The target was isopentenyldiphosphate isomerase from Peptococcus, possibly a single domain of it.

Target sequence: MELWELLDAAGSPTGELHRRGDALPQGRYHAIIGVWTLHRQLKRVLITRRAPEKIICPNRWENTGGSVIAGETAPQAAARELREETGLHSTPGDLIQVATIQNGQVFANCFINYTAQPPDSIVLQAEETVDYRWVSLAEIDAIIAAGHFAEPEIIQYRTCRPFLAQALQDL

Starting minibinder, 73 residues: SEKKKKILEILREAIDLAKAGGLASKKFFDLVDEILDAAKKKDVKKMIEKLNQLLSYARKNGVNVDVIFGRQR

This is the structural model for those sequences.
């Protein structure tokens, strides 16, 4: 059973634990994370494709993400999701938060991750993810235009894109 | 089936969020009806297709469905 620590409207912890799957109380918020991994040598961004068996956004491309669970910080959740979804190793302190997006009762914490691990070292989460690619921002733009990117991640991408562009230029 | 039950659970949550957000459009309820019709026909693929269309429509109309998207990552 996964538990979330609920936030108030300012994004501050309330100390209130919430069972995943239950409706969020009015005036309470849930934290999620999204991670954009940049490869230092390729100068490209990691995207993964959701399995066709997924209920939400089947077959669509996305970044790494998930919920912040009770007892962890947003950077810890991001590092955990990177390990689980991609096999990439990251230290929470090395993740660079570039945005927080509030949409309704959700706070999305958006991070950049840098990796020098071999580009073919990605280990996909069985039954969840069926593919990965290292892509340019122009390629992400084209995937979005073709309708193949997961819709909730499009707004996150657009918010993060200036930061991604600068980070890629600085490599 | 387990997947059918999960889809209907998500649909119920989406309806509750739409009510809270004040969405009462014909388009929204037509999509609900299509999902329920697909369920009667045991067409899980159609249920998924229409559920994703419903969530996208609700989001574009100001309904806070991102908690659903976040839970299903």
């Amino acid at each position: 059973m996964e538990l979330w620590e609920l936030l108030d409207a300012a994004g501050s912890p309330t100390g209130e634990l919430h069972r995943r799957g239950d409706a969020l109380p009015q005036g309470r918020y849930h934290a999620i994370i999204g991670v954009w991994t940049l490869h230092r040598q390729l100068k490209r961004v990691l995207i993964t494709r959701r399995a066709p068996e997924k209920i939400i956004c089947p077959n669509r491309w996305e970044n790494t993400g998930g919920s912040v669970i009770a007892g962890e910080t947003a950077p810890q959740a991001a590092a955990r999701e990177l390990r689980e979804e991609t096999g990439l190793h990251s230290t929470p302190g090395d993740l660079i938060q570039v945005a927080t997006i509030q949409n309704g009762q959700v706070f999305a914490n958006c991070f950049i991750n840098y990796t020098a691990q071999p580009p073919d070292s990605i280990v996909l989460q069985a039954e969840e993810t069926v593919d990965y690619r290292w892509v340019s921002l122009a390629e992400i733009d084209a995937i979005i235009a073709a309708g193949h990117f997961a819709e909730p991640e499009i707004i996150q991408y657009r918010t993060c894109r200036p930061f991604l562009a600068q980070a890629l230029q600085d490599l | 089936s387990e997947k059918k039950k999960k889809i209907l659970e998500i649909l119920r949550e989406a309806i509750d969020l739409a009510k809270a957000g004040g969405l009462a459009s014909k388009k929204f309820f037509d999509l609900v009806d299509e999902i329920l019709d697909a369920a009667k026909k045991k067409d899980v693929k159609k249920m998924i297709e229409k559920l994703n269309q419903l969530l996208s429509y609700a989001r574009k109309n100001g309904v806070n469905v991102d908690v659903i998207f976040g839970r299903q990552r």

All structures and binding effects described here were predicted by computation, and none was measured in a laboratory.

Trial 1 introduced p.Asn64Thr into the starting binder, which served as the template (the best design so far), and predicted binding was greatly reduced. Asn64, in the loop before helix 4, had rested against target Gly104. The variant could not be placed reliably, perhaps because a β-branched residue suited this loop poorly.

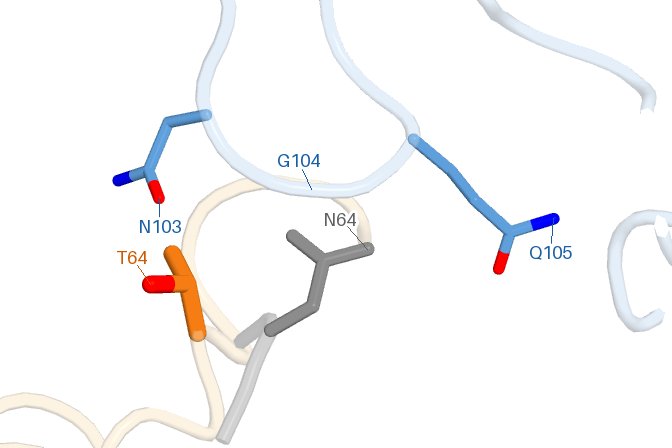
Binder p.Asn64Thr overlaid on the earlier pose near target Asn103, Gly104 and Gln105, with the old side chain gray, the new one orange and target residues blue. Throughout, dashed lines are the polar contacts of just the one model drawn; only those that persist from model to model count as bonds in the text.

In trial 2, p.Ile7Thr ranked lower than the template. Ile7 in helix 1 had packed against target Ile55, which threonine only grazed. The smaller, more polar side chain probably covered this hydrophobic residue less well.

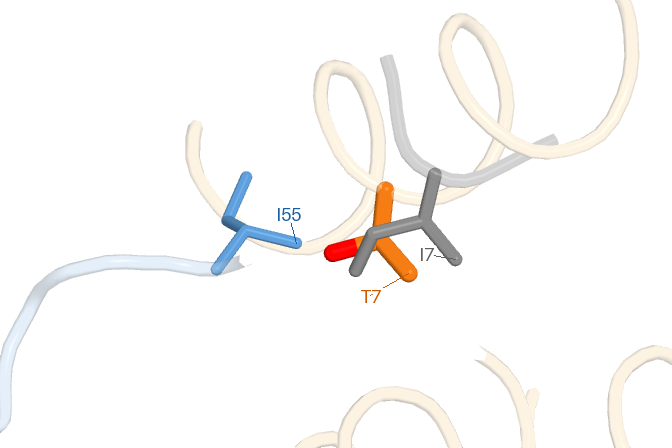
Binder p.Ile7Thr beside target Ile55.

Trial 3 combined p.Lys3His with p.Gly70Ile, and the modelled interaction got much weaker. Lys3 in helix 1 had hydrogen-bonded to the backbone of target Glu53 and leaned on Ile55, while Gly70 in helix 4 had hardly reached the target. No dependable pose emerged, and the two effects could not be separated.

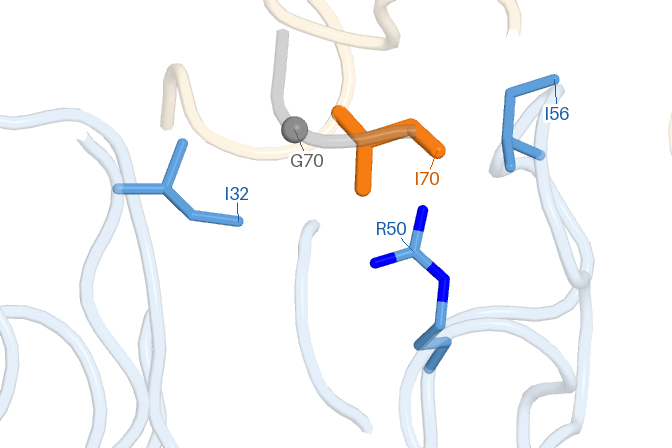
Binder p.Gly70Ile overlaid on the earlier pose near target Ile32, Arg50 and Ile56.

Pairing p.Lys3Arg with p.Asn52Phe in trial 4 gave a large predicted loss. Asn52 in helix 3 had hydrogen-bonded to the backbone of target Ile55 and Cys57, which a phenyl ring cannot do, whereas arginine kept the charge of Lys3. Position 52 was thus the likelier cause, but the variant had no trustworthy pose to examine.

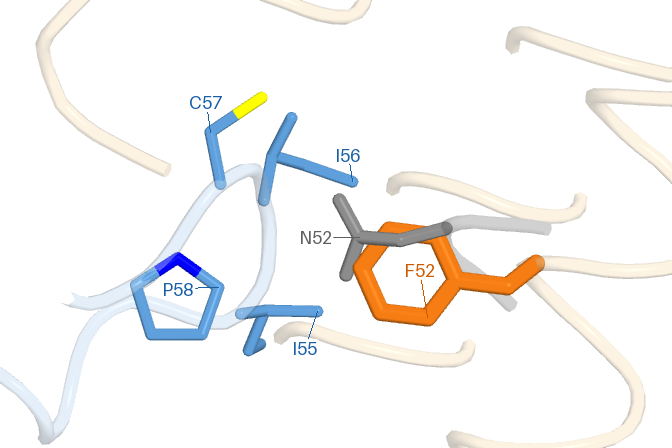
Binder p.Asn52Phe beside target Ile55, Ile56, Cys57 and Pro58.

With p.Arg59Gln and p.Arg73Glu, trial 5 ranked lower. Arg59 in helix 3 had lain against target Pro152, whereas glutamine just brushed Glu151. The C-terminal Arg73 had formed salt bridges with target Glu62 and Glu153. Glutamate paired with target Arg50 instead, but sat near Glu62 and Glu85. Charge repulsion, lost packing or both may have been responsible.

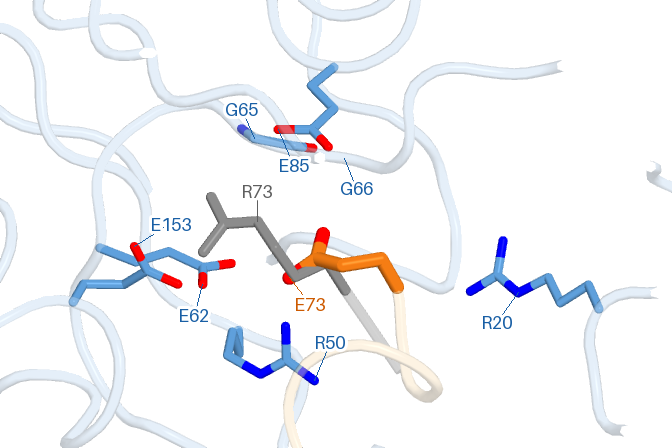
Binder p.Arg73Glu among target Arg50, Glu62, Glu85 and Glu153.

Trial 6 tested p.Arg73Met, which left predicted binding essentially unchanged, and the template was kept. Methionine gave up the salt bridges but packed against target Ile56, and its backbone hydrogen-bonded to Arg50. Binder Gln72 meanwhile traded its Ile56 contact for a backbone hydrogen bond to target Arg20. A positive charge at position 73 therefore appeared dispensable.

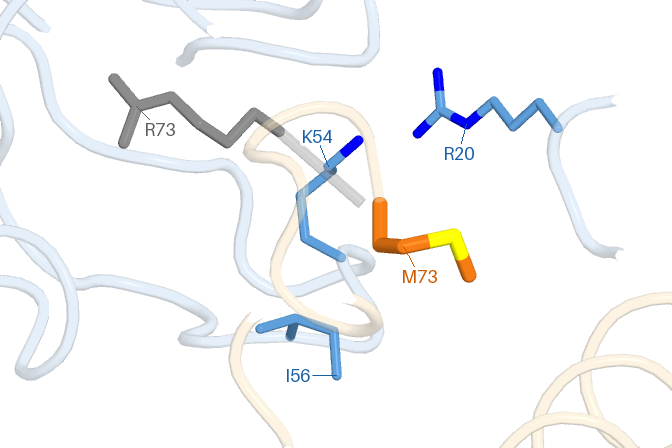
Binder p.Arg73Met near target Arg20, Lys54 and Ile56, with the old binder overlaid on the new pose.

In trial 7, p.Phe69Tyr and p.Gln72His together improved predicted binding, and this variant became the template. In helix 4, Tyr69 retained the phenylalanine's packing against target Ile56 and Pro152. His72 only skimmed target Arg20 and Ile56, having less contact with Ile56 than glutamine had. These contacts did not explain the gain, and neither mutation could be credited alone.

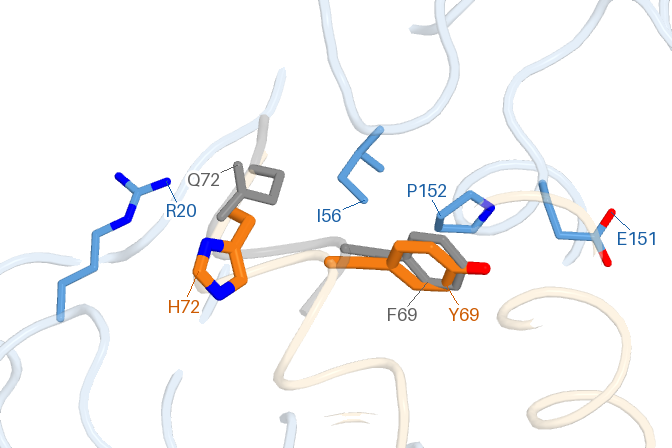
Binder p.Phe69Tyr and p.Gln72His near target Arg20, Ile56, Glu151 and Pro152.

Trial 8, with p.Asn52Met and p.His72Ala, ranked far lower than the new template. Methionine lacked the amide that had bonded to the backbone of target Ile55 and Cys57, while His72 had had little contact to lose. This again suggested position 52, although no reliable pose was found.

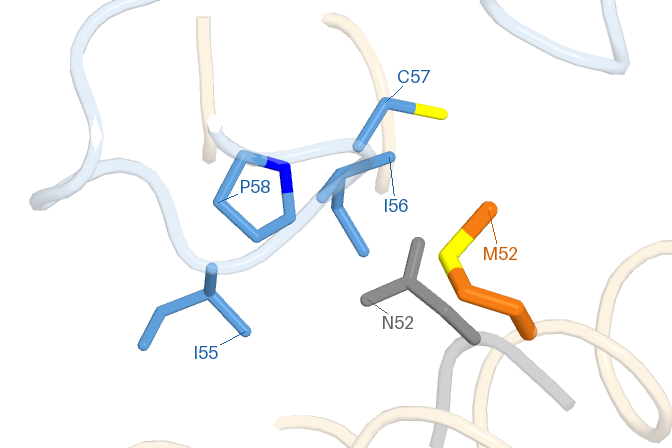
Binder p.Asn52Met beside target Ile55, Ile56, Cys57 and Pro58.

Trial 9 made p.Asn52Phe on its own, and the modelled interaction was again much weaker. With the hydrogen bonds to target Ile55 and Cys57 ruled out, the binder found no convincing placement. This mutation alone was enough for a large loss, suggesting that the target loop needed a compact polar partner at this spot.

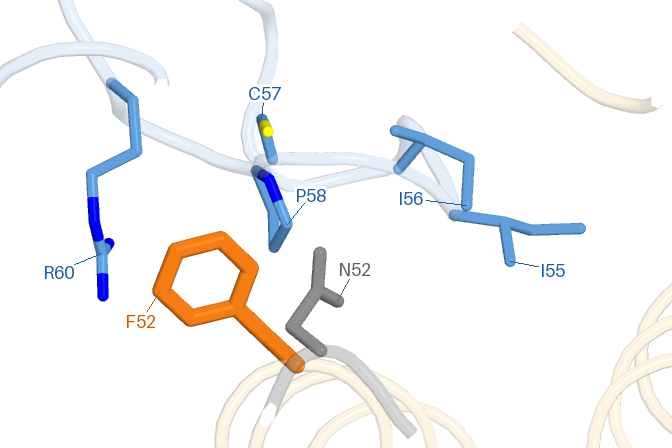
Binder p.Asn52Phe near target Ile55, Ile56, Cys57, Pro58 and Arg60.

In trial 10, p.Ile48Phe brought a large predicted loss. Ile48 in helix 3 had nestled against target Ile55 and Pro58, and the variant's pose was uncertain. Since both side chains are hydrophobic, the ring's size or shape was the likely problem.

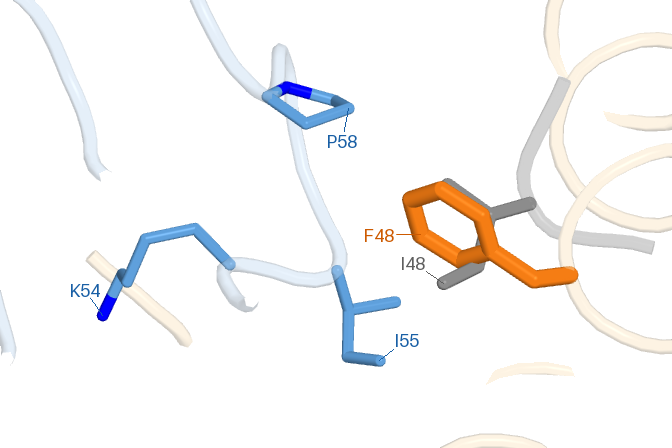
Binder p.Ile48Phe near target Lys54, Ile55 and Pro58.

Trial 11 introduced p.Val67Ile, which ranked about level with the template and was not retained. Both residues packed against target Gln105 from helix 4, so the extra carbon was apparently accommodated without adding anything useful.

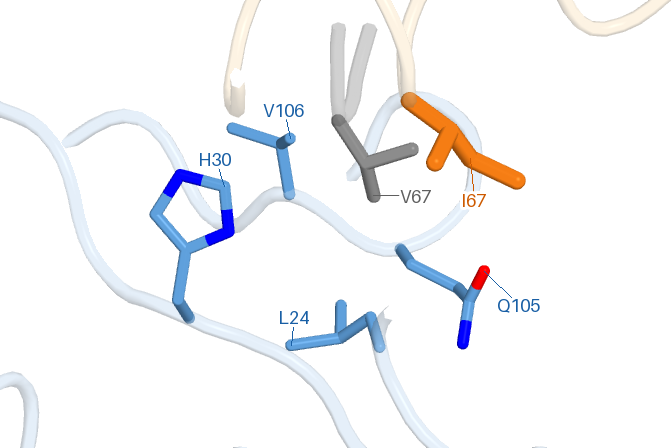
Binder p.Val67Ile near target Leu24, His30, Gln105 and Val106.

Predicted binding was reduced by p.Arg73Pro in trial 12. Arg73 had formed salt bridges with target Glu62 and Glu153 and a backbone hydrogen bond with Lys54, but proline scarcely met Lys54. The pose shifted, and binder Arg71 left target Gly21. Because methionine had been tolerated, proline's rigidity and short reach were more plausible causes than the missing charge.

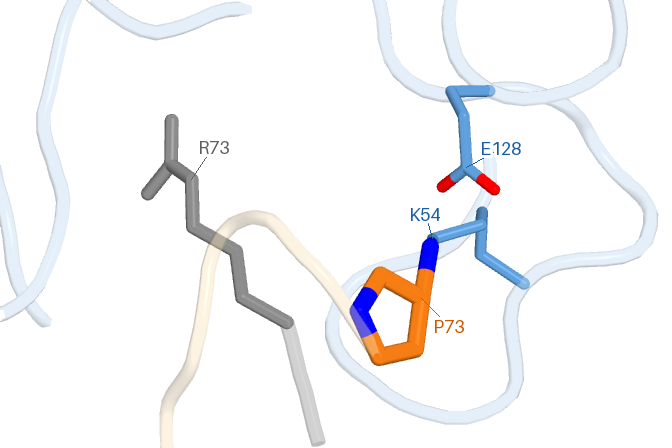
Binder p.Arg73Pro near target Lys54 and Glu128, with the old binder overlaid on the new pose.

Trial 13 tested p.Arg71Ile, and the modelled interaction got stronger, making this the template. Arg71 in helix 4 had hydrogen-bonded with target Arg20 and Asp22 and touched Gly21. Isoleucine packed against target Trp4 and Leu24 instead, and binder Arg59 gained contact with target Glu151. Covering the nonpolar patch seemed to be worth more than the lost hydrogen bonds.

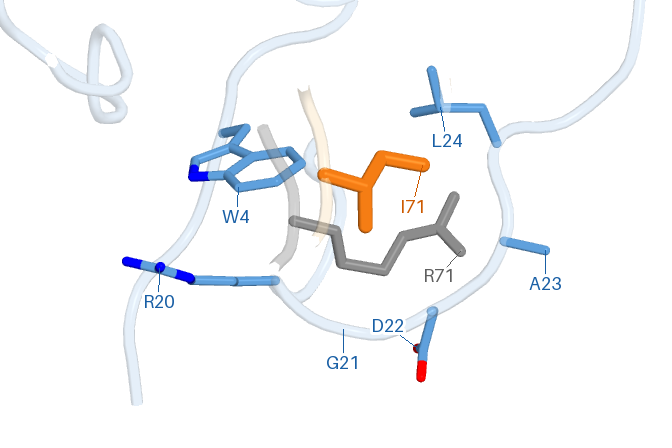
Binder p.Arg71Ile near target Trp4, Arg20, Gly21, Asp22 and Leu24.

In trial 14, p.Gly70Tyr produced a large predicted gain and was carried forward. Glycine had made only glancing contacts, whereas tyrosine packed against target Ile32, Val106, Pro152 and Glu153 and hydrogen-bonded to Glu153 and the Pro152 backbone. It probably filled an empty pocket with both nonpolar walls and polar partners. Among other changes, binder Ile10 gained contact with target Ile56, and binder Glu9 moved near the like-charged target Asp22.

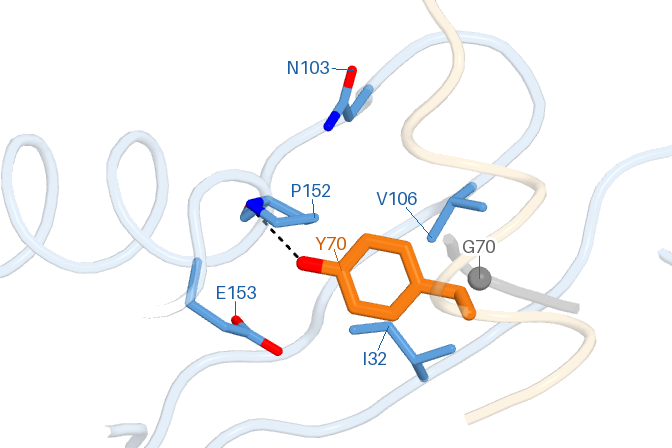
Binder p.Gly70Tyr among target Ile32, Asn103, Val106, Pro152 and Glu153.

Trial 15 made p.Ser56Arg, with no appreciable change in predicted binding, and the template stayed. Ser56 in helix 3 had hydrogen-bonded to target Glu151. Arginine packed against that residue but approached the positive target Arg60, and binder Arg59 lost its salt bridge to Glu151. The new packing may have offset these costs.

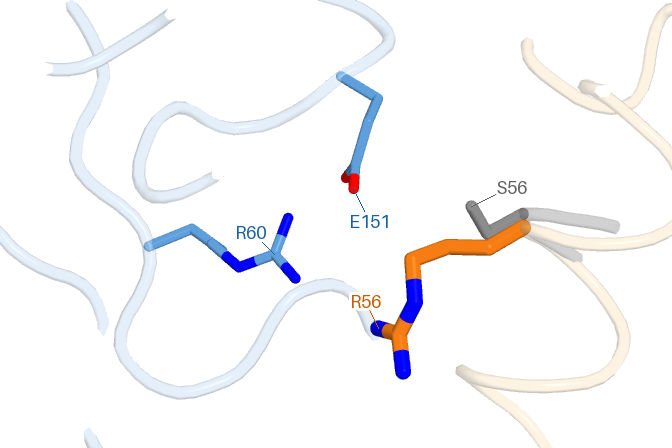
Binder p.Ser56Arg near target Arg60 and Glu151.

Trial 16 joined p.Arg59Trp with p.Tyr70Ser and ranked far lower. Tryptophan exchanged the salt bridge to target Glu151 for packing against Glu151, Ile154 and Ile155. Serine hydrogen-bonded to target His30 but lost all of the tyrosine's pocket contacts. Given trial 14, emptying the pocket probably mattered, though tryptophan's share remained unknown.

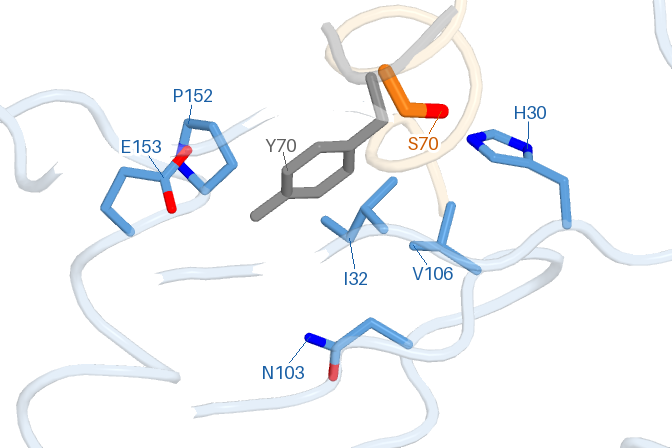
Binder p.Tyr70Ser near target His30, Ile32, Val106, Pro152 and Glu153.

With p.Tyr69Asn in trial 17, predicted binding was sharply reduced. In the template, Tyr69 had packed against target Ile56, Cys57, Pro152 and Glu153 and hydrogen-bonded to Glu62 and Glu153. Asparagine held no lasting contact, the pose moved, and binder Asp66 lost its hydrogen bond to target Asn103. The ring had apparently helped to anchor helix 4.

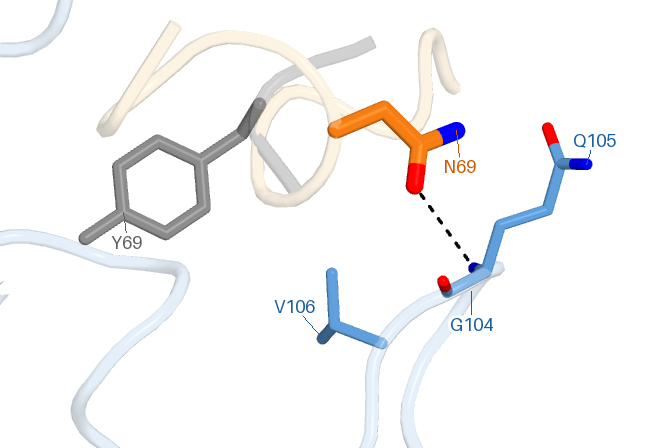
Binder p.Tyr69Asn near target Gly104, Gln105 and Val106, with the old binder overlaid on the new pose.

Trial 18 introduced p.Leu51Trp, and the modelled interaction got weaker. Leu51 in helix 3 had lain just within reach of target Ile55. Tryptophan hydrogen-bonded to that residue's backbone, but binder Ile10 lost contact with target Ile56, as did binder Ile48 with target Pro58. The bulky indole may have disturbed the surrounding fit.

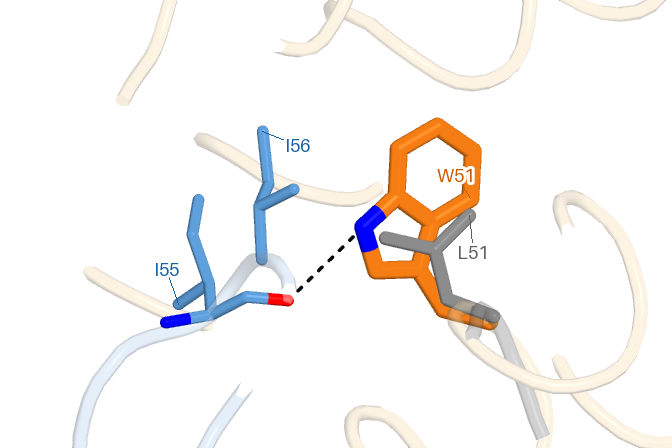
Binder p.Leu51Trp beside target Ile55 and Ile56.

The best design came from trial 14 and carried p.Phe69Tyr, p.Gly70Tyr, p.Arg71Ile and p.Gln72His. It ranked far higher than the starting binder, and its interface was predicted with confidence.

Final sequence: SEKKKKILEILREAIDLAKAGGLASKKFFDLVDEILDAAKKKDVKKMIEKLNQLLSYARKNGVNVDVIYYIHR

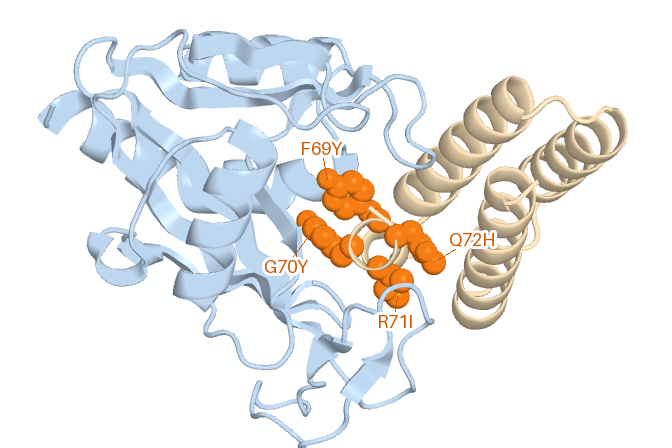
The final complex, with the target pale blue, the binder pale orange and side chains that differ from the start shown as orange spheres.

Overall, the predictions favored large side chains along binder helix 4: an aromatic residue at position 69 against target Ile56 and Pro152, tyrosine at 70 reaching Ile32, Val106 and Glu153, and isoleucine at 71 over Trp4 and Leu24. Against the target loop from Ile55 to Pro58, they favored keeping asparagine at binder position 52 for its backbone hydrogen bonds, with isoleucines at 7 and 48 for packing. Binder Asn64 was also preferred over threonine.

There was more latitude in the predictions at binder positions 56 (serine or arginine), 67 (valine or isoleucine) and 73 (arginine or methionine). They disfavored bulky rings at 48, 51 and 52, small polar residues at 7, 69 and probably 70, and proline or possibly glutamate at 73.